Biochemist: The target is a DUF1902 domain-containing protein from Cyanophyceae.

Target sequence: MIKSYSIEAFWDAESGVWVATSEDVPGLATEAETLDTLNNKLRQMIPELLILNGIVAEDYTGSIAIELTTHRQEIIEIVS

Starting nanobody: QLQLQESGPGLVKPSETLSLTCTVSGGSIDSSSDFYGWIRQPPGKGLEWIGHILQSGKTYYNPSLENRVTISVDTSKNQFSLKLSSVTAADTAVYYCARMIYDESSSSLELYRGQGTLVTVSS

Structure prediction before any mutation:
């Protein structure tokens, strides 16, 4: 069975970035202006952090799964 | 070739502040596309993420430690540092500094970790 890691991302409107963190991937905290860039970062960072933390062996050749949950609040004004 | 070296006191008294410095050689610290962080491993236990500072200058700390942790960068000395206040015996661990460089244009990541330094909290 492929091990799955949960990642939470939220839009920080003040900074204009998506911020990603995870309780499943120790040390994961990153930001990006777009979800596409964020996903590219996560794809690279998560394996390296799992190896660094000893959760995944350096010579592991299998797959892992990530589950990215995104949250964004937007206020839409109704003009009459 | 970029290298990281931890330095600081190996013994800290309870209730005092643990202070470590990571010196970067073989490359410059800059704010573009990289971040600097700290990890620790208590004796006989797994690795625990402490926190890091991102290219934007924002810091992200492990919630269990966030009230006691400060991470900072001194670009003039090519160093970044960790301060952990109000230490107890539970803070005894091997401490590692780490640097992660992400190049968006090539979608490549480079990760560097120091050798680690043992810090013992004892009266």
């Amino acid at each position: 069975m492929i091990k799955s890691y949960s990642i939470e991302a939220f839009w920080d409107a003040e900074s204009g970035v998506w911020v990603a963190t995870s309780e499943d991937v120790p040390g994961l905290a990153t930001e990006a202006e777009t979800l596409d860039t964020l996903n590219n970062k996560l794809r690279q960072m998560i394996p390296e952090l799992l190896i660094l933390n000893g959760i995944v062996a350096e010579d592991y050749t299998g797959s892992i799964a990530i589950e990215l949950t995104t949250h964004r609040q937007e206020i839409i004004e109704i003009v009459s | 070739q970029l290298q990281l070296q931890e330095s600081g006191p190996g013994l800290v008294k309870p209730s005092e502040t643990l202070s470590l410095t990571c010196t970067v050689s073989g490359g410059s610290i800059d704010s573009s596309s990289d971040f600097y962080g700290w990890i620790r491993q208590p004796p006989g236990k797994g690795l625990e993420w402490i926190g890091h500072i991102l290219q934007s200058g924002k810091t992200y700390y492990n919630p269990s430690l966030e009230n006691r942790v400060t991470i900072s960068v001194d670009t003039s000395k090519n160093q970044f540092s960790l301060k952990l206040s109000s230490v107890t015996a539970a803070d005894t661990a091997v401490y590692y500094c780490a640097r992660m460089i992400y190049d968006e244009s090539s979608s490549s990541l480079e990760l560097y970790r120091g050798q680690g330094t043992l810090v013992t909290v004892s009266s």

Structural biologist: All structures and outcomes here are computed, from predicted models assessed at the interface, rather than measured.

Biochemist: Numbering the nanobody sequentially, what comes of L to P at position 109 and L to T at position 111?

Structural biologist: In CDR3, L109 rests against the target's helical Q44, M45 and E48, while L111 grazes E48. The variant ranks about the same, so the start remains the working design. Its pose is too uncertain to interpret.

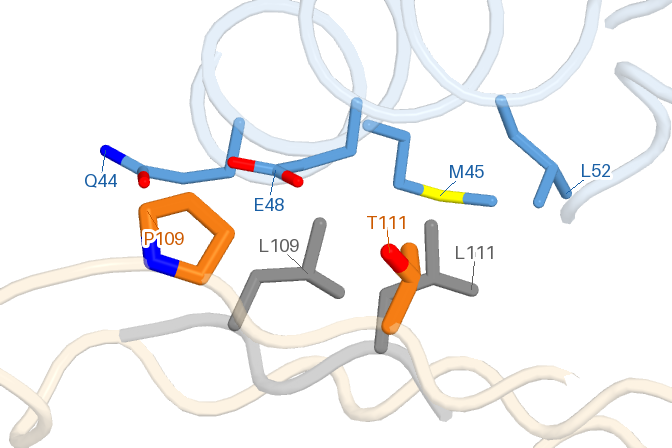
L to P at position 109 and L to T at position 111, overlaid on the earlier pose, with old side chains gray, new ones orange and target Q44, M45, E48 and L52 blue. Only one of the repeated predictions is pictured each time, with dashes for its possible hydrogen bonds; only those that persist from model to model count as bonds in the text.

Biochemist: And S to H at position 56 with Y to T at position 102?

Structural biologist: S56 in CDR2 hydrogen-bonds to target E31, and Y102 in CDR3 touches target N40 and K41. Predicted binding hardly changes, and neither edit stays. Again, there is no reliable pose.

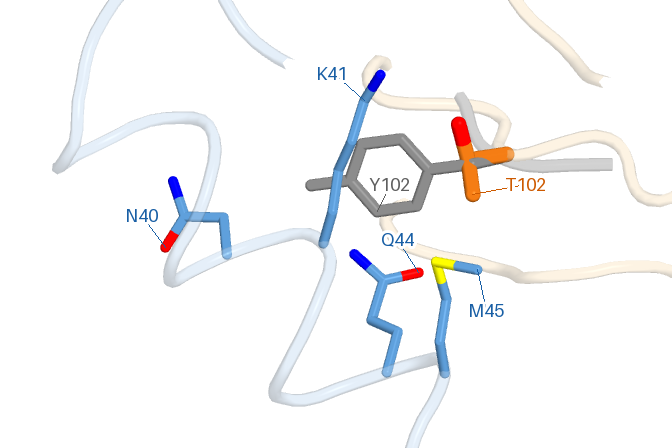
Y to T at position 102, near target N40 and K41.

Biochemist: What about S to N at position 107 and S to T at position 108?

Structural biologist: S107 makes a backbone hydrogen bond with target Q44, while S108 has no stable contact. The pair ranks better and enters the working design. N107 lies against target N40 and T108 remains free, which doesn't clearly explain the gain.

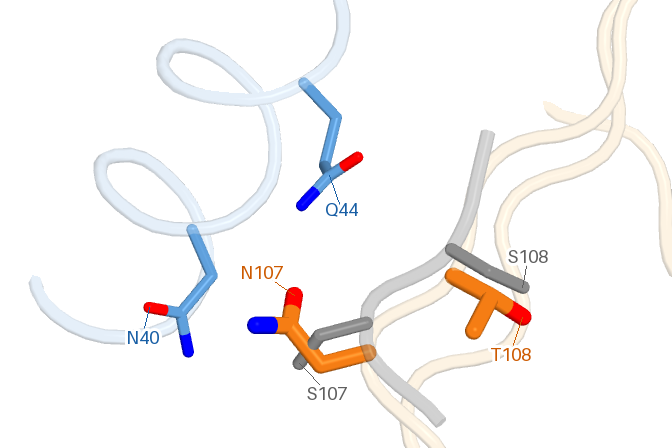
S to N at position 107 and S to T at position 108, with target N40 and Q44.

Biochemist: How do K to R at position 58 and Y to P at position 60 fare?

Structural biologist: In CDR2, K58 forms salt bridges with target D12 and E31, and Y60 touches target T21 and A29. The ranking holds level, so neither is adopted. R58 meets target F10 and V19 but bridges only to D12, and P60 keeps only A29. New backbone hydrogen bonds nearby may offset those losses.

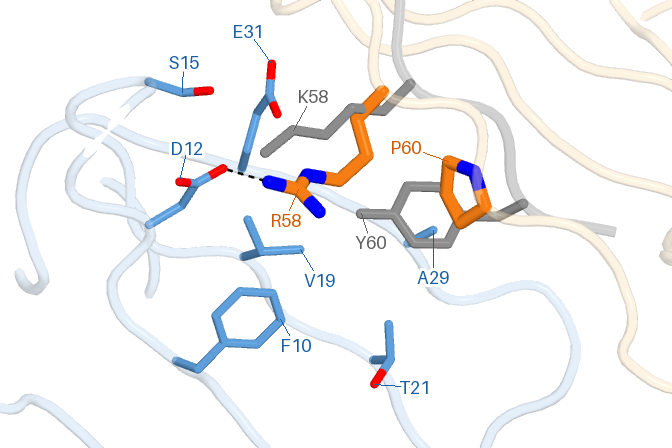
K to R at position 58 and Y to P at position 60, with target D12, V19, A29 and E31.

Biochemist: Suppose a round combines S to G at position 32, K to R at position 58 and L to A at position 109.

Structural biologist: S32 in CDR1 has no stable contact, K58 pairs with target D12 and E31, and L109 touches target Q44 and M45. These edits are predicted to strengthen binding greatly, and all carry forward. R58 keeps both salt bridges, hydrogen-bonds to target S15 and touches V19, plausibly because its broad guanidinium group can serve several partners. A109 retains both helix contacts, and binder M100 reaches target L49. No single edit can take the credit.

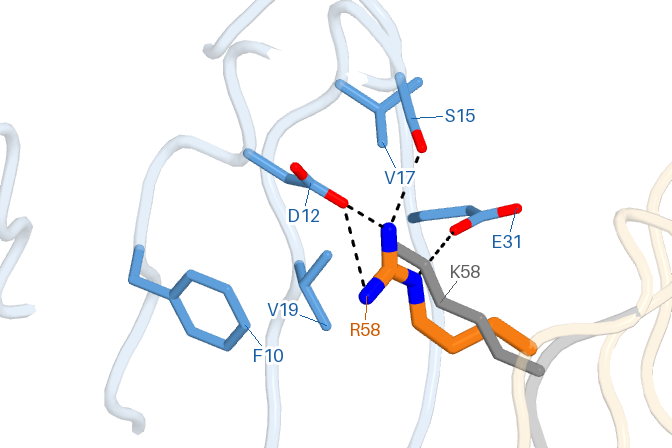
K to R at position 58, among target D12, S15, V19 and E31.

Biochemist: Then R to N at position 58 with L to T at position 111?

Structural biologist: R58 holds that network, while L111 now lies against target E48, L49 and L52, with a backbone hydrogen bond to E48. The variant ranks far worse and is dropped. N58 only hydrogen-bonds to target E31, and T111 contacts only E48. Lost charge pairing, lost hydrophobic packing or both could be responsible.

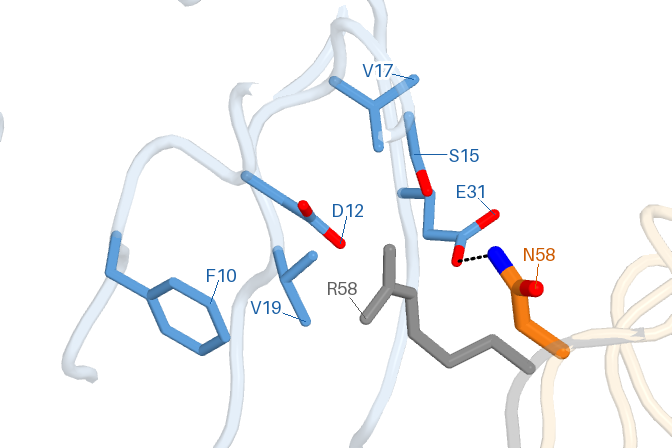
R to N at position 58, facing target D12 and E31.

Biochemist: What does Y to P at position 60 do alone?

Structural biologist: Y60 covers V19, T21 and A29 on the target's strands. With proline the nanobody is predicted to bind better, and it becomes the working design. P60 touches only A29, so contacts don't explain the gain. Proline may restrain the backbone favorably in this setting.

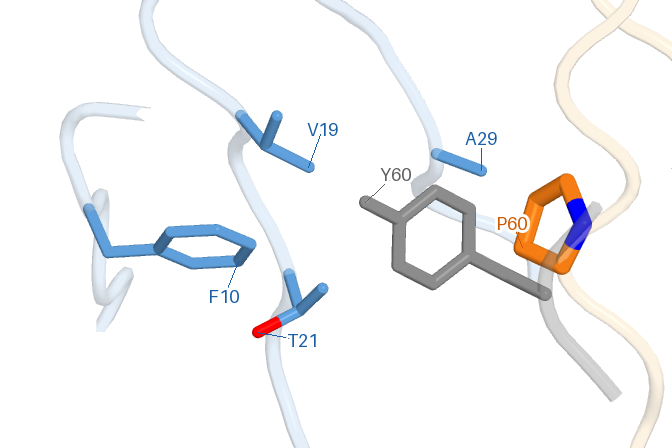
Y to P at position 60, beside target V19, T21 and A29.

Biochemist: How about T to V at position 108, A to Y at position 109 and E to R at position 110?

Structural biologist: T108 and E110 just brush target Q44 and E48 respectively, and A109 sits against Q44 and M45. Predicted binding weakens sharply, so the edits are discarded. Y109 adds target K41, but binder F35 loses M45 and binder Y102 loses K41 and Q44. The large ring may crowd its neighbors.

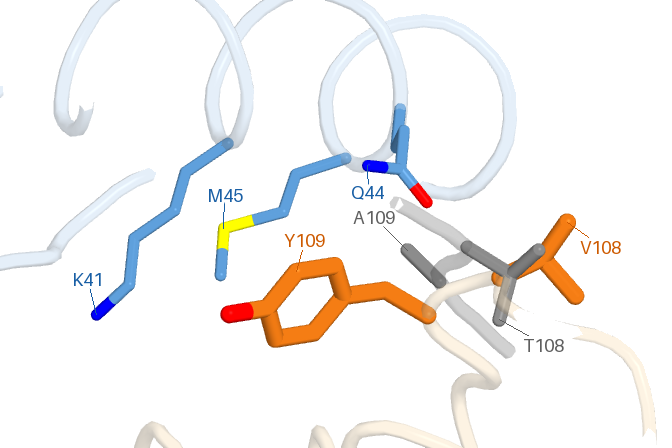
A to Y at position 109 and T to V at position 108, with target K41, Q44 and M45.

Biochemist: And D to T at position 34, L to F at position 54 and R to K at position 58?

Structural biologist: D34 in CDR1 forms a salt bridge with target K41, hydrogen-bonds to T30 and touches M45. L54 lies along target A29, T30 and E31, and R58 bridges both acids. This round ranks far worse and is set aside. F54 adds target V19, but T34 has no stable contact and K58 keeps only D12. Losing salt bridges on both helix and strand probably matters.

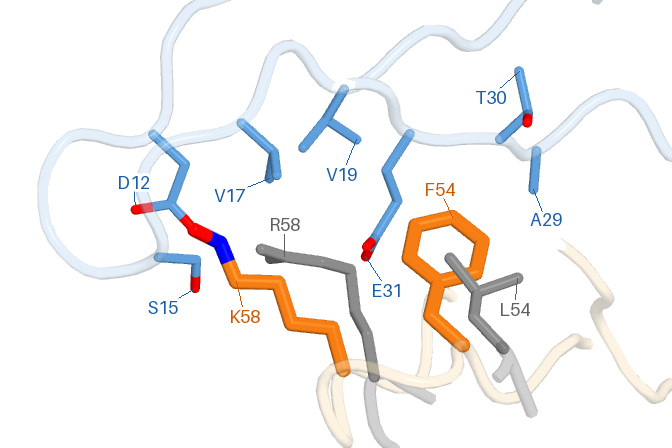
L to F at position 54 and R to K at position 58, with target D12, V19 and E31.

Biochemist: What follows from R to S at position 58, M to I at position 100 and L to H at position 111?

Structural biologist: R58 pairs with the target's acids, M100 touches target M45 and L49, and L111 covers E48, L49 and L52. The variant is predicted to bind much worse, and the working design stands. I100 touches more of the helix, but S58 loses its partners and H111 leaves L49. Extra packing apparently cannot make up for the other changes.

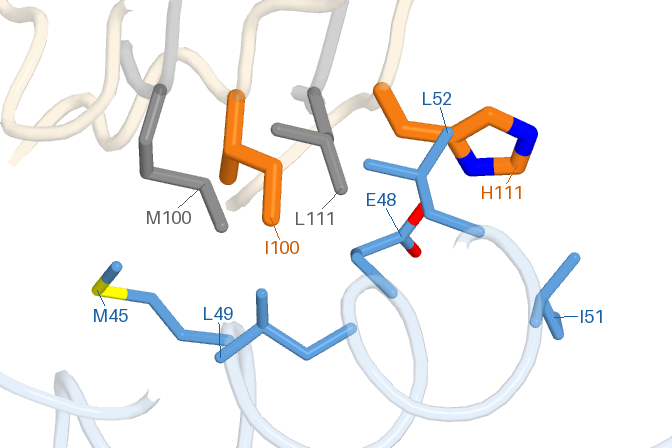
L to H at position 111 and M to I at position 100, along target M45, E48, L49 and L52.

Biochemist: Take S to H at position 56, E to T at position 104 and E to S at position 110.

Structural biologist: S56 hydrogen-bonds to target E31, while E104 and E110 skim target T37 and E48 respectively. The set ranks worse and isn't kept. H56 engages target S15 and E31, but binder R58 loses its E31 salt bridge, suggesting competition for that acid. T104 and S110 make no lasting contact.

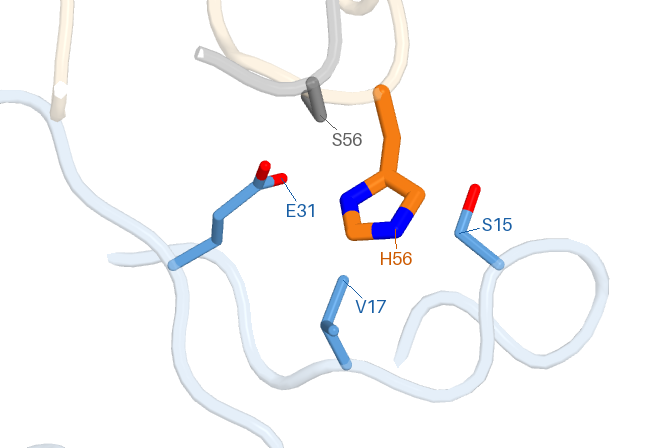
S to H at position 56, near target S15, V17 and E31.

Biochemist: What about R to N at position 58 by itself?

Structural biologist: R58 contacts target D12, S15, V19 and E31. Predicted binding is essentially unchanged, so arginine stays. N58 hydrogen-bonds to D12 and touches V19, while binder Q55 and S56 gain backbone hydrogen bonds with E31, perhaps compensating. This points toward threonine at 111 in the earlier paired loss, although that design lacks P60.

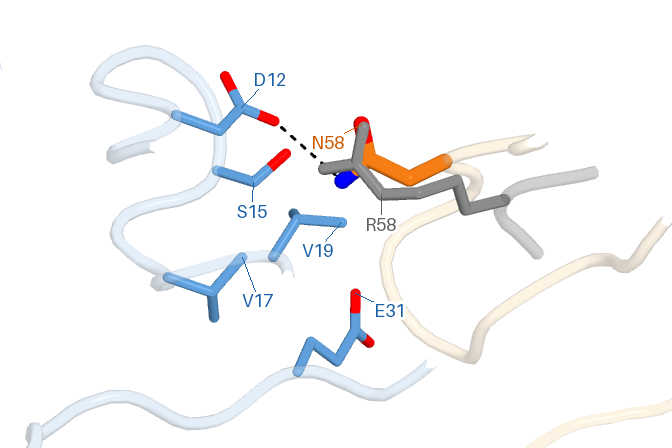
R to N at position 58, with target D12, V19 and E31.

Biochemist: And H to T at position 52, S to N at position 56 and R to H at position 58?

Structural biologist: Binder H52 hydrogen-bonds to the backbone of target G27 and touches A29, S56 bonds to E31, and R58 bridges both acids. Together the edits are predicted to weaken binding greatly, and none survives. T52 loses G27, N56 keeps E31, and H58 hydrogen-bonds to D12 without salt bridges. Since asparagine at 58 is tolerated, lost charge alone seems insufficient, and the G27 bond may matter.

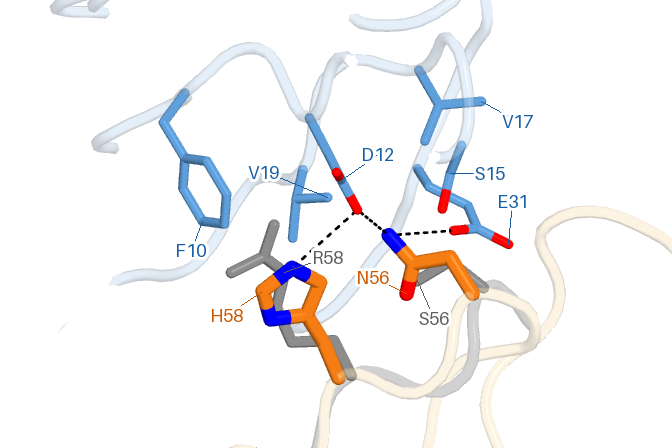
R to H at position 58 and S to N at position 56, near target D12 and E31, with the old binder overlaid on the new pose.

Biochemist: How does L to V at position 111 compare?

Structural biologist: L111 covers target E48, L49 and L52. Valine ranks about equally, so leucine remains. V111 keeps E48, its backbone hydrogen bond and L52, suggesting that a smaller aliphatic group suffices without reaching L49.

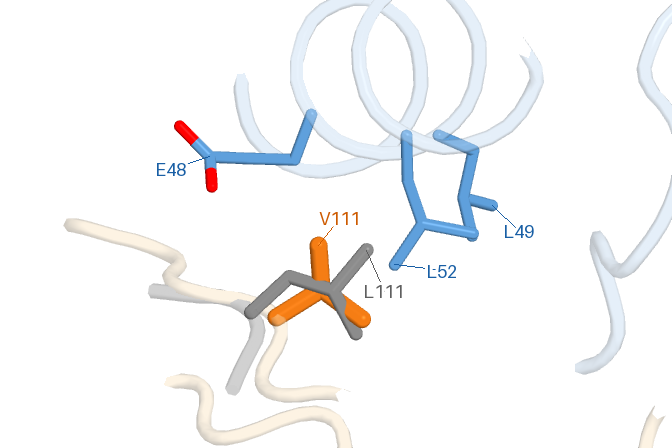
L to V at position 111, against target E48, L49 and L52.

Biochemist: What of F to Y at position 35, M to F at position 100 and N to R at position 107?

Structural biologist: F35 touches target M45, M100 touches M45 and L49, and N107 touches Q44. The combination ranks worse and is left behind. Y35 bonds to the backbone of target G27, F100 adds E48 and R107 reaches N40. However, binder D34 loses M45, Y102 loses Q44 and R58 loses its E31 salt bridge, so the added bulk may disturb the fit.

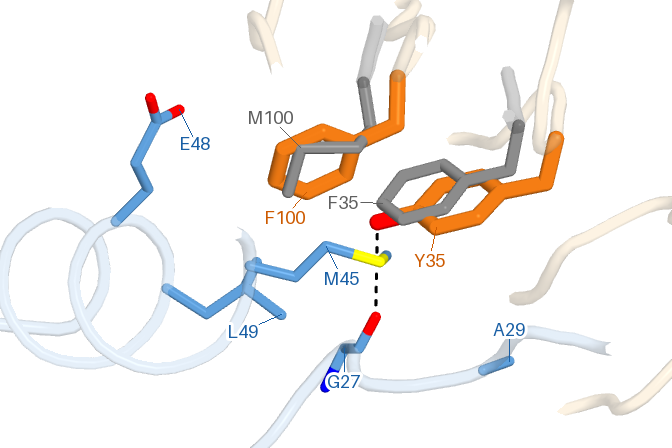
F to Y at position 35 and M to F at position 100, with target G27, M45 and L49.

Biochemist: And S to K at position 56 with L to Y at position 111?

Structural biologist: S56 hydrogen-bonds to target E31, and L111 lies on target E48, L49 and L52. The pair is predicted to bind far worse and is rejected. K56 touches target V17 and E31 without a hydrogen bond or salt bridge. Y111 loses L49, as valine does, but also the backbone bond to E48. The lost hydrogen bonds are a plausible cause.

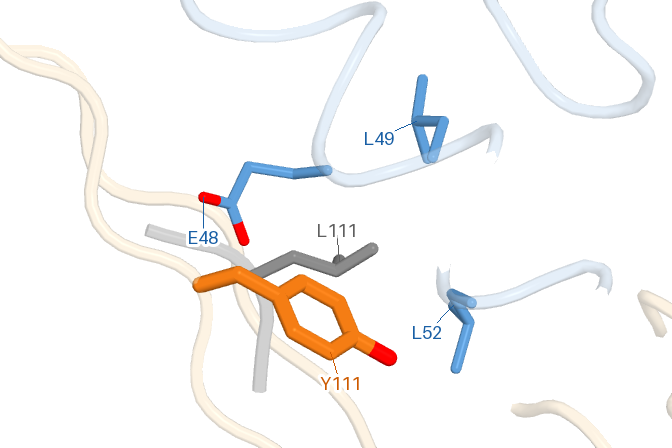
L to Y at position 111, beside target E48, L49 and L52.

Biochemist: Which design is best overall?

Structural biologist: The working design carrying G32, R58, P60, N107, T108 and A109 ranks far better than the start, with a confidently predicted interface.

Its sequence: QLQLQESGPGLVKPSETLSLTCTVSGGSIDSGSDFYGWIRQPPGKGLEWIGHILQSGRTPYNPSLENRVTISVDTSKNQFSLKLSSVTAADTAVYYCARMIYDESSNTAELYRGQGTLVTVSS

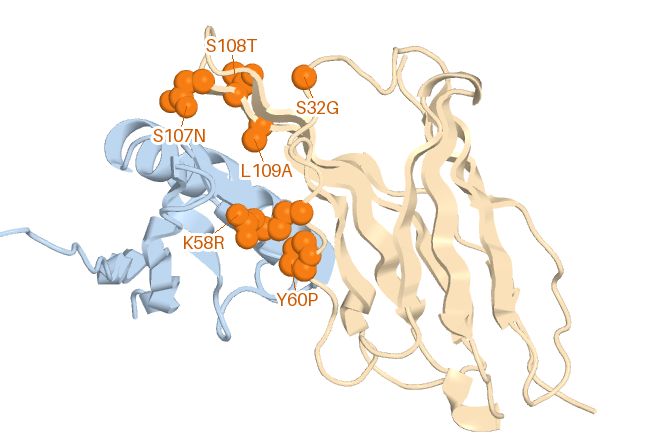
The final complex, with target pale blue, binder pale orange and side chains that differ from the start as orange spheres.

Biochemist: So what does this target want from a binder?

Structural biologist: Along the target's helical M45, L49 and L52, the predictions favor hydrophobic cover from binder F35, L47, W49 and M100, with leucine or valine at 111. Beside these, the best design has a small residue at 109, and D34 and Y102 against target K41.

On the target's strands and adjoining loop, they favor binder H52 bonding to G27, L54 over A29, a small hydrogen-bonding residue at 56 facing E31, and proline at 60. Arginine at 58 suits target D12 and E31, though asparagine ranks similarly alongside P60.

They disfavor added bulk at 35, 56, 100 and 109, polar or aromatic residues at 111, and loss of the polar contacts of D34 or H52. Those warnings come from combined edits, so each is tentative, but new contacts repeatedly fail to help when established ones are lost.